# Reading an antibody interface with a DUF4286 protein

The target is a DUF4286 domain-containing protein from Bacteroidota: MSEHIYNVTVVVNPVIEERWLKWMRKEHIPNVMETGLFLSFVFTQVFPEQEQDHPSYSIQYRAADLESIKLYMQMYADGLREQSSKAWGEHALAFRTVLEVLDENE

The starting antibody Fv, its heavy and light chains each numbered sequentially: VH: EVQLVQSGAEVKKPGSSVKVSCKASGYTFTDYHMHWVRQAPGQGLEWIGEINAKANYKKYNQKFKDRATLTVDKSTSTAYMELSSLRSEDTAVYYCARAGSIEHPGSLGVWGQGTLVTVSS VL: DIQMTQSPSSVSASVGDRVTITCKASQSVYNYLAWYQQKPGKSPKLLIYKVGNLQSGVPSRFSDSGSGTDFTLTISSLQPEDFATYFCQQSYLRPLTFGGGTKVEIK

Co-folded model of the target and the binder:
């Protein structure tokens, strides 16, 4: 079984950015990790090639297998997306991809 | 009323296997994670693993992954924990425990009565 | 794995006393910490989950506090039925791990 990454890219309105970052660190990411379906996460800021009005961030949640991500999507993702939508509305727009780890060093 | 009823006590020889059952009632079986936890006499609690039937999901404590097998039978709402290659240090009470809520699957809100497994040397 | 360290290992107390039990995690578990009560020969019983969330049916004399690595369970006025062993447990990451327990005994 290969590890997979549940990648979430979020475009954030600068007006709520600081509050959103605090909420991500203290509440949302820990809520995702509490599901037990992910091994780790990396939370990063996206540096675009061209200037953008809205900052973008990426959260990469590493899972042991695809089945863990499928269970996350079946049981938890809709509820967590609803909480985000209620808190931030269109000020935090998320885009999601599921990635298979093909190679990494070490 | 949510209930977890476990199979009865067992006495086993070293090197053998044991399979403990946990019959669930009073809730939708596939909506919650089921956990297995053991407690050696006079000792603390040790997590063995968890299973959720909805996606055939299983996760094991690394300590047990080569010896423990978690399964479910959805038609009877029954979870099973099998432990192989038994040793005297496996003597313990084995519990099944359901997650306390769907949203917080790592908090163990409903517990079975426990099954004493004794491994005689 | 996240190590959970409870102290003290035992407490002698009288009915009506305020009892405080501490639990330390080897790394941050945020507020994903639960407390259980266990009486001899019985299964553990969930008291509090995700710091501050009292399980249904648990008396309000039980409360907890903390975040990150340091946590406290408080029994504000000890009752005869509260003499038991108490365990903390982190619910943030797998494997789920428990503290070693604190036995609360009648003085």
């Amino acid at each position: 079984m290969s590890e997979h990454i549940y990648n979430v890219t979020v475009v954030v309105n600068p007006v709520i950015e600081e509050r959103w970052l605090k909420w991500m660190r203290k509440e949302h990411i820990p809520n995702v990790m509490e599901t037990g379906l992910f091994l780790s996460f990396v939370f990063t800021q996206v540096f675009p090639e061209q200037e953008q009005d809205h900052p973008s961030y990426s959260i990469q949640y590493r899972a042991a297998d695809l089945e863990s991500i499928k269970l996350y999507m079946q049981m938890y993702a809709d509820g967590l997306r609803e909480q985000s939508s209620k808190a931030w509305g269109e000020h935090a727009l998320a885009f999601r991809t599921v990635l298979e780890v093909l190679d990494e060093n070490e | 009323e949510v209930q977890l009823v476990q199979s009865g006590a067992e006495v086993k020889k070293p090197g053998s296997s044991v399979k403990v059952s946990c019959k669930a009632s009073g809730y939708t079986f596939t909506d919650y994670h089921m956990h297995w936890v053991r407690q050696a006499p006079g000792q603390g609690l040790e997590w063995i693993g968890e299973i959720n039937a909805k996606a055939n999901y299983k996760k094991y404590n690394q300590k047990f992954k080569d010896r423990a097998t978690l399964t479910v039978d959805k038609s009877t709402s029954t979870a099973y924990m099998e432990l192989s290659s038994l040793r005297s240090e496996d003597t313990a009470v084995y519990y099944c425990a359901r997650a306390g809520s769907i949203e917080h699957p790592g908090s163990l809100g409903v517990w079975g009565q426990g099954t004493l497994v004794t491994v005689s040397s | 794995d996240i190590q959970m360290t409870q102290s003290p290992s035992s407490v002698s107390a009288s009915v009506g006393d305020r009892v405080t039990i501490t639990c330390k995690a080897s790394q941050s578990v945020y507020n994903y910490l639960a407390w259980y009560q266990q009486k001899p020969g019985k299964s553990p019983k969930l008291l509090i989950y995700k710091v501050g969330n009292l399980q249904s049916g648990v008396p309000s004399r039980f409360s907890d506090s903390g975040s990150g690595t340091d946590f406290t369970l408080t029994i504000s006025s000890l009752q005869p039925e509260d003499f038991a062993t108490y365990f903390c447990q982190q619910s943030y990451l797998r494997p789920l791990t428990f503290g070693g327990g604190t036995k609360v005994e009648i003085k």

All structures and outcomes here are computed predictions, plausible but untested by experiment.

## The light chain loops and heavy CDR3

What does heavy G100V + light Y92F do, given that heavy G100 has no stable target contact and light Y92 rests on target P30 and M33? The candidate comes out behind its parent, the starting design, in the prediction. It cannot be placed reliably on the target, so contacts offer no explanation.

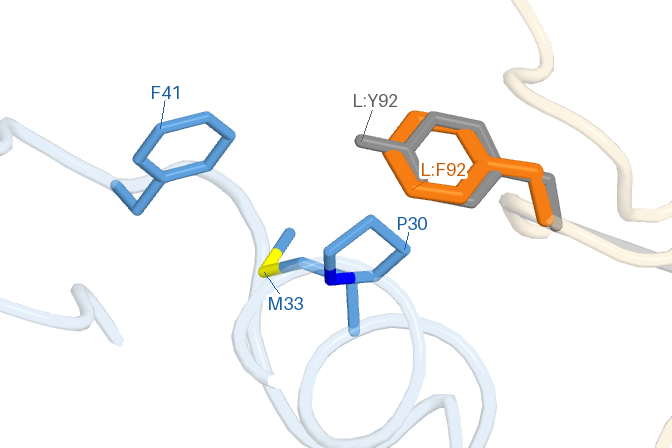
Light Y92F near target P30, M33 and F41, with the old side chain gray, the new one orange and target residues blue. Here and below, any dashes link polar atoms that lie close in one sampled model; the text goes by what most predictions agree on, which may be fewer bonds.

What about heavy E103L + light Y92F, where the heavy chain glutamate only grazes target E34? This pair is predicted to bind more weakly than the parent. Again no trustworthy complex emerges, and neither mutation can be singled out.

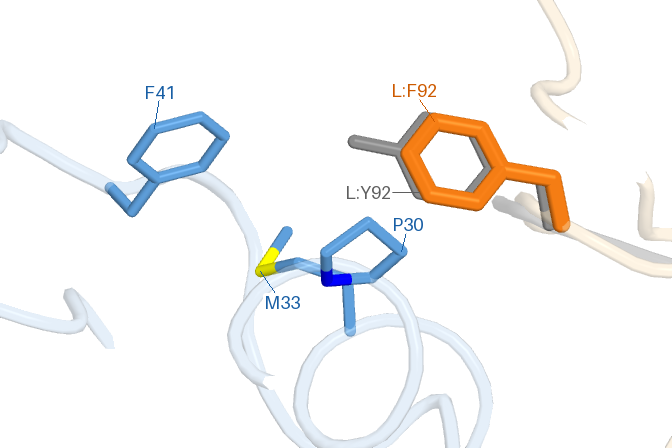
Light Y92F beside target P30, M33 and F41.

How does light Y32G + Y92F fare, when light Y32 lies against target P30 and E34 and hydrogen bonds to N31? It is expected to be a much stronger binder and becomes the parent. Light F92 still meets target P30 and M33, while light G32 makes no lasting contact. Heavy H104 stops packing against target E34, but heavy G106 gains a backbone hydrogen bond to it, heavy K59 bonds to the target G36 backbone, and heavy H33 reaches target M75. Removing a bulky ring may let the antibody settle differently, though neither mutation is tested alone.

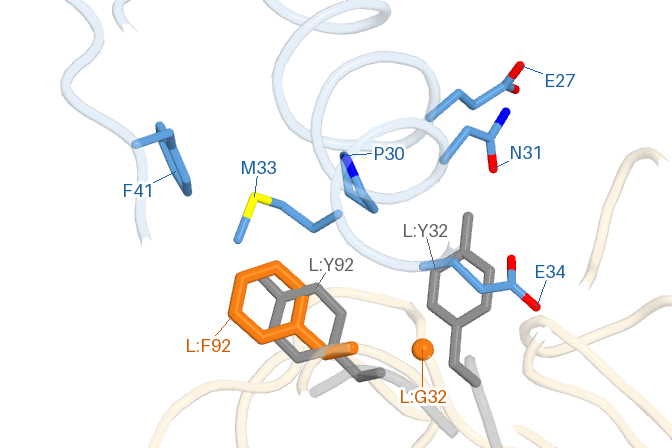
Light Y32G + Y92F with target P30, N31, M33 and E34.

What happens with light F92E + R94N, which replaces the ring on target P30 and M33 and an arginine that touches target G36 and bonds to the E34 backbone? Predicted binding is far weaker, with no dependable placement. A charge probably suits the nonpolar proline and methionine poorly, and asparagine may lack arginine's reach.

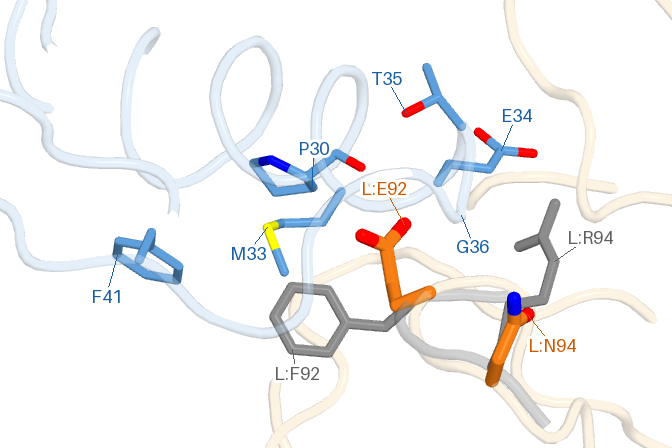
Light F92E + R94N laid onto the parent's pose, near target P30, M33, E34 and G36.

## Heavy CDR2 and CDR3

Heavy K59 hydrogen bonds to the target G36 backbone and heavy I102 leans on target Y76, so what follows from heavy K59Y + I102Q? The candidate falls far behind in the prediction. The tyrosine finds no steady partner and the glutamine only brushes target Y76, so both a polar anchor and a nonpolar contact appear to suffer.

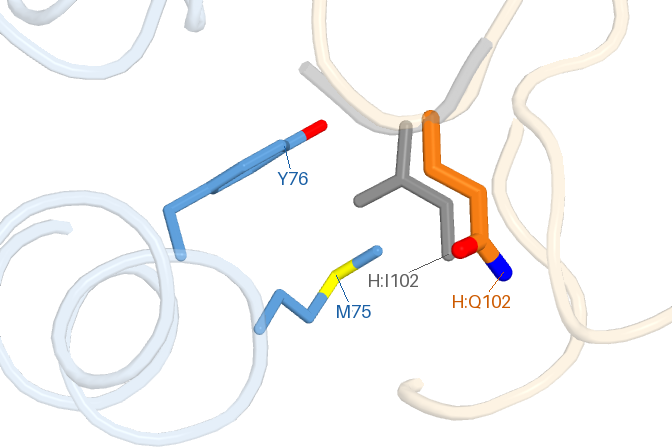
Heavy I102Q beside target M75 and Y76.

Where does heavy Y57E + G106L lead, changing a ring against target L37 and L71 and the glycine whose backbone bonds to target E34? A much weaker binder is expected, and its position is uncertain. Glutamate is a poor partner for leucines, and a side chain at heavy 106 may crowd the backbone's approach.

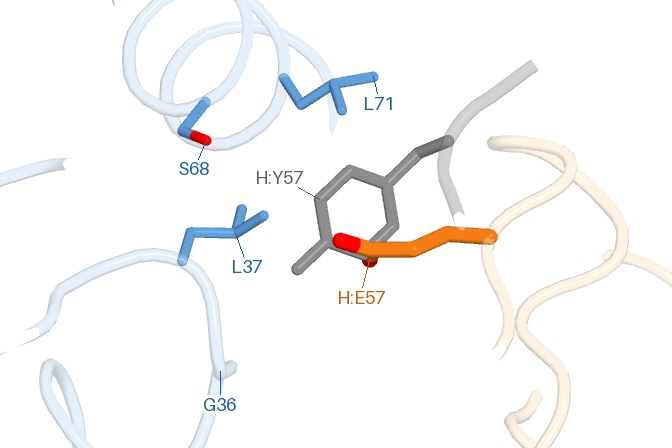
Heavy Y57E among target G36, L37, S68 and L71.

And heavy I102W + G106W, which puts large rings at the positions meeting target Y76 and E34? This is predicted to bind far more weakly, and no convincing complex forms. The loop may lack room for one or both tryptophans.

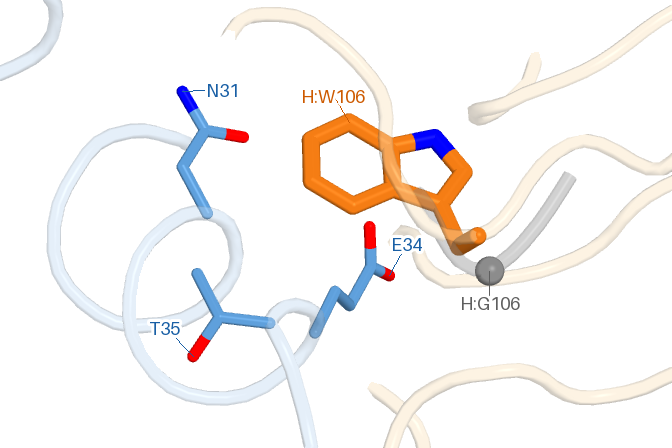
Heavy G106W near target N31, E34 and T35.

## Along the target's helices

What comes of light K50F + F92Y, given that the lysine hydrogen bonds to target N31 and forms a salt bridge with E34, while the phenylalanine covers target P30 and M33? The prediction is about level, and the parent stays. Light F50 spreads over target E27, P30, N31 and E34, and light Y92 keeps M33. The heavy E103 backbone also bonds to target N31, and heavy H104 presses on target E34. These gains may offset the lost salt bridge.

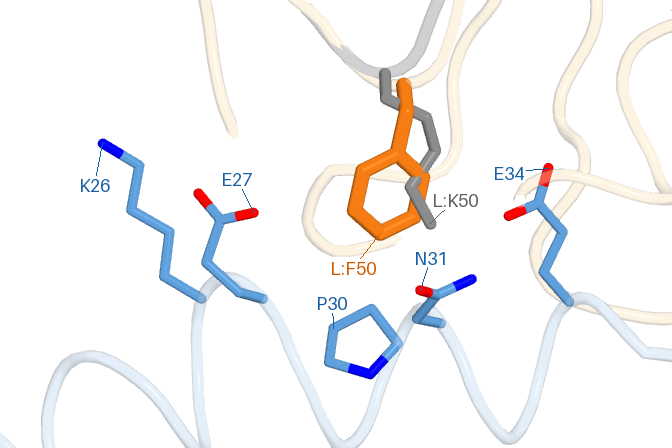
Light K50F with target E27, P30, N31 and E34.

What does heavy E103L do alone, replacing a glutamate that skims target E34 and Q83? Predicted binding hardly changes, so the mutation is not kept. The leucine settles against target G79, and heavy N52 touches target L71. Added contact need not bring an advantage.

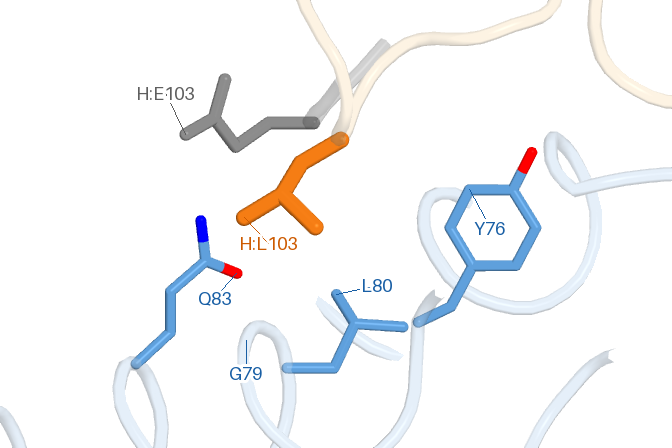
Heavy E103L near target Y76, G79, L80 and Q83.

How does light F92M compare, with a flexible chain replacing the ring on target P30 and M33? It comes out far behind in the prediction. Methionine keeps both contacts and adds target F41, so the contacts do not explain the loss. Perhaps a flat, rigid ring fits this patch better.

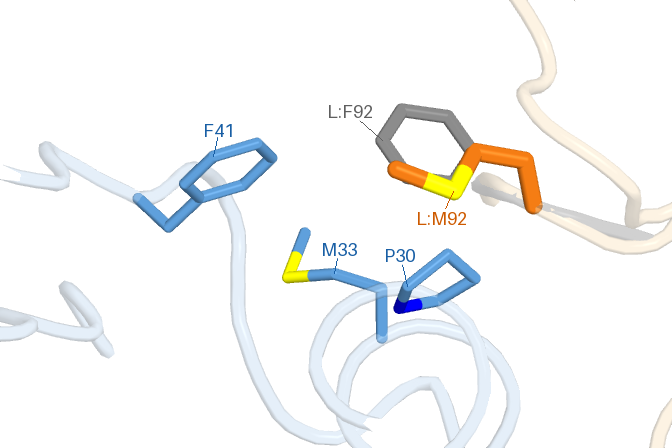
Light F92M against target P30, M33 and F41.

What about heavy N52L + light F92Y, changing that same ring and an asparagine lying against target M75? The candidate is expected to be a far weaker binder. Heavy L52 still meets target M75, which gains heavy K54 as a neighbor but loses heavy H33, and light Y92 retains only target M33. Since light F92Y is tolerated alongside light K50F, suspicion leans toward the leucine, without proof.

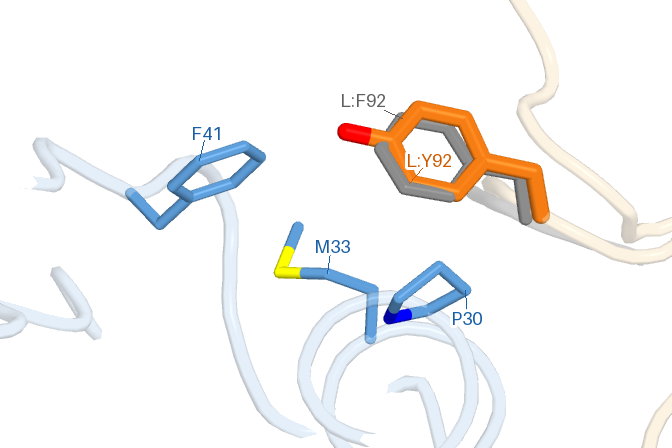
Light F92Y beside target P30, M33 and F41.

## The heavy chain around target M75

Heavy H33, in CDR1, sits against target M75, so what is the effect of heavy H33I? It is predicted to bind more tightly and becomes the parent. Isoleucine itself makes only glancing contact with target M75 and Y76, but heavy A55 now reaches target M75 and heavy H104 rests on target E34. The benefit may be indirect, arising from how neighboring loops settle.

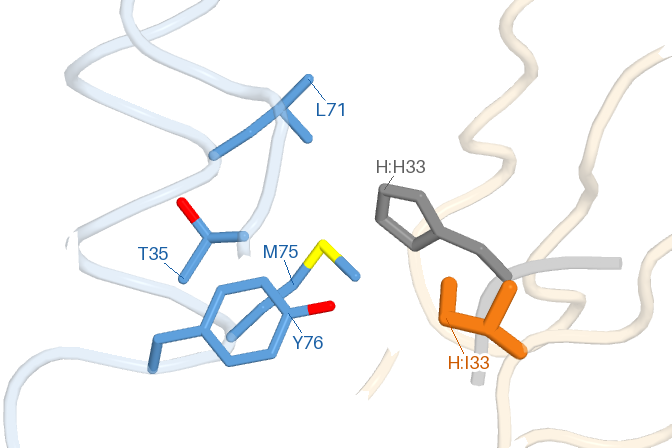
Heavy H33I among target T35, L71, M75 and Y76.

What happens with heavy A55Y + E103L, changing that alanine on target M75 and a glutamate at the fringe of target E34? The pair comes out ahead in the prediction, and both mutations carry forward. The tyrosine lies across target Q74 and M75 and hydrogen bonds to the Q74 backbone, while the leucine meets target G79. Heavy E103L alone makes little difference in an earlier parent, so the tyrosine's ring and hydroxyl are the likelier source of the gain.

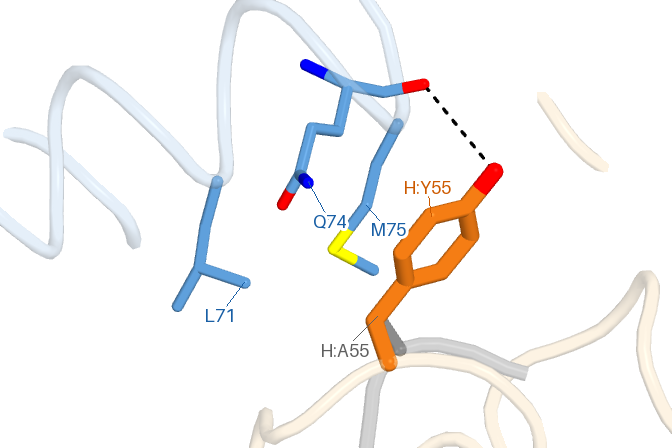
Heavy A55Y with target L71, Q74 and M75.

How does heavy Y57F + light R94Q fare, when the tyrosine contacts target L37, L71 and M75, and the arginine touches target G36 and bonds to the E34 backbone? Weaker binding is predicted. Phenylalanine keeps the leucines but loses target M75, glutamine keeps target G36 but lacks the hydrogen bond, and heavy H104 no longer packs against target E34. Any of these losses could contribute.

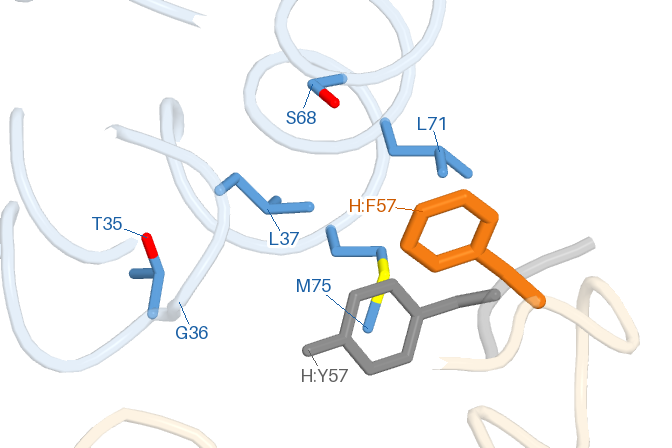
Heavy Y57F near target G36, L37, L71 and M75.

What of heavy N52S + G106E, altering the asparagine on target M75 and the glycine bonded to target E34? It lands far behind the parent in the prediction, without a reliable bound structure. The new glutamate may crowd or repel target E34, though the shorter serine could also matter.

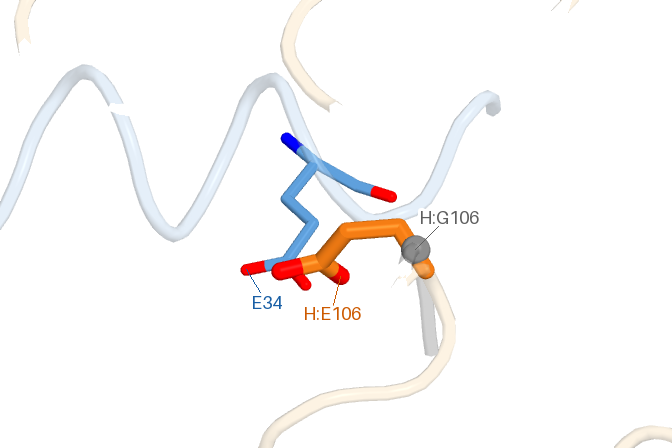
Heavy G106E laid onto the parent's pose, beside target E34.

## The whole interface

The best design carries heavy H33I + A55Y + E103L and light Y32G + Y92F, and is predicted to bind far more tightly than the start, with a confidently modelled interface.

Its sequence: VH: EVQLVQSGAEVKKPGSSVKVSCKASGYTFTDYIMHWVRQAPGQGLEWIGEINAKYNYKKYNQKFKDRATLTVDKSTSTAYMELSSLRSEDTAVYYCARAGSILHPGSLGVWGQGTLVTVSS VL: DIQMTQSPSSVSASVGDRVTITCKASQSVYNGLAWYQQKPGKSPKLLIYKVGNLQSGVPSRFSDSGSGTDFTLTISSLQPEDFATYFCQQSFLRPLTFGGGTKVEIK

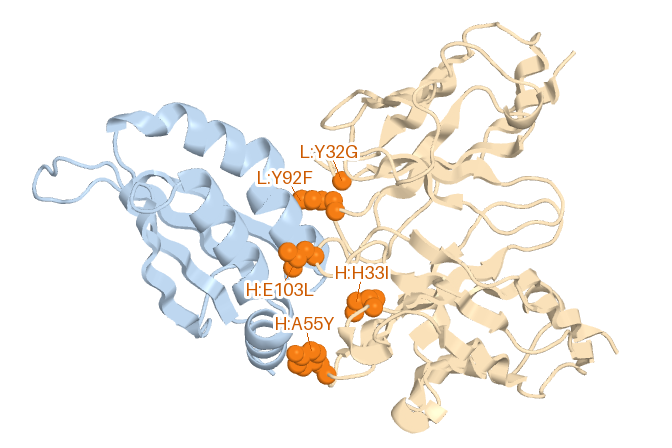
The whole final complex, with the target pale blue, the antibody pale orange and side chains that differ from the start as orange spheres.

The predictions favor aromatic rings on this target's nonpolar patches: phenylalanine at light 92 on target M33, tyrosine at heavy 57 on target L37, L71 and M75, and tyrosine at heavy 55 on target Q74 and M75. They also favor isoleucine over histidine at heavy 33 and, alongside light F92, glycine at light 32. Heavy 103 accepts glutamate or leucine.

Target E34 is the polar center, held by heavy H104, the heavy G106 backbone, light R94 and light K50, although phenylalanine may serve at light 50. Nearby, heavy K59 bonds to the target G36 backbone.

The clearest thing to avoid is methionine at light 92. On the less certain evidence of paired mutations, the predictions also disfavor a bulky or charged residue at heavy 106, glutamate at heavy 57 or light 92, shortening light R94, and replacing heavy N52, K59 or I102.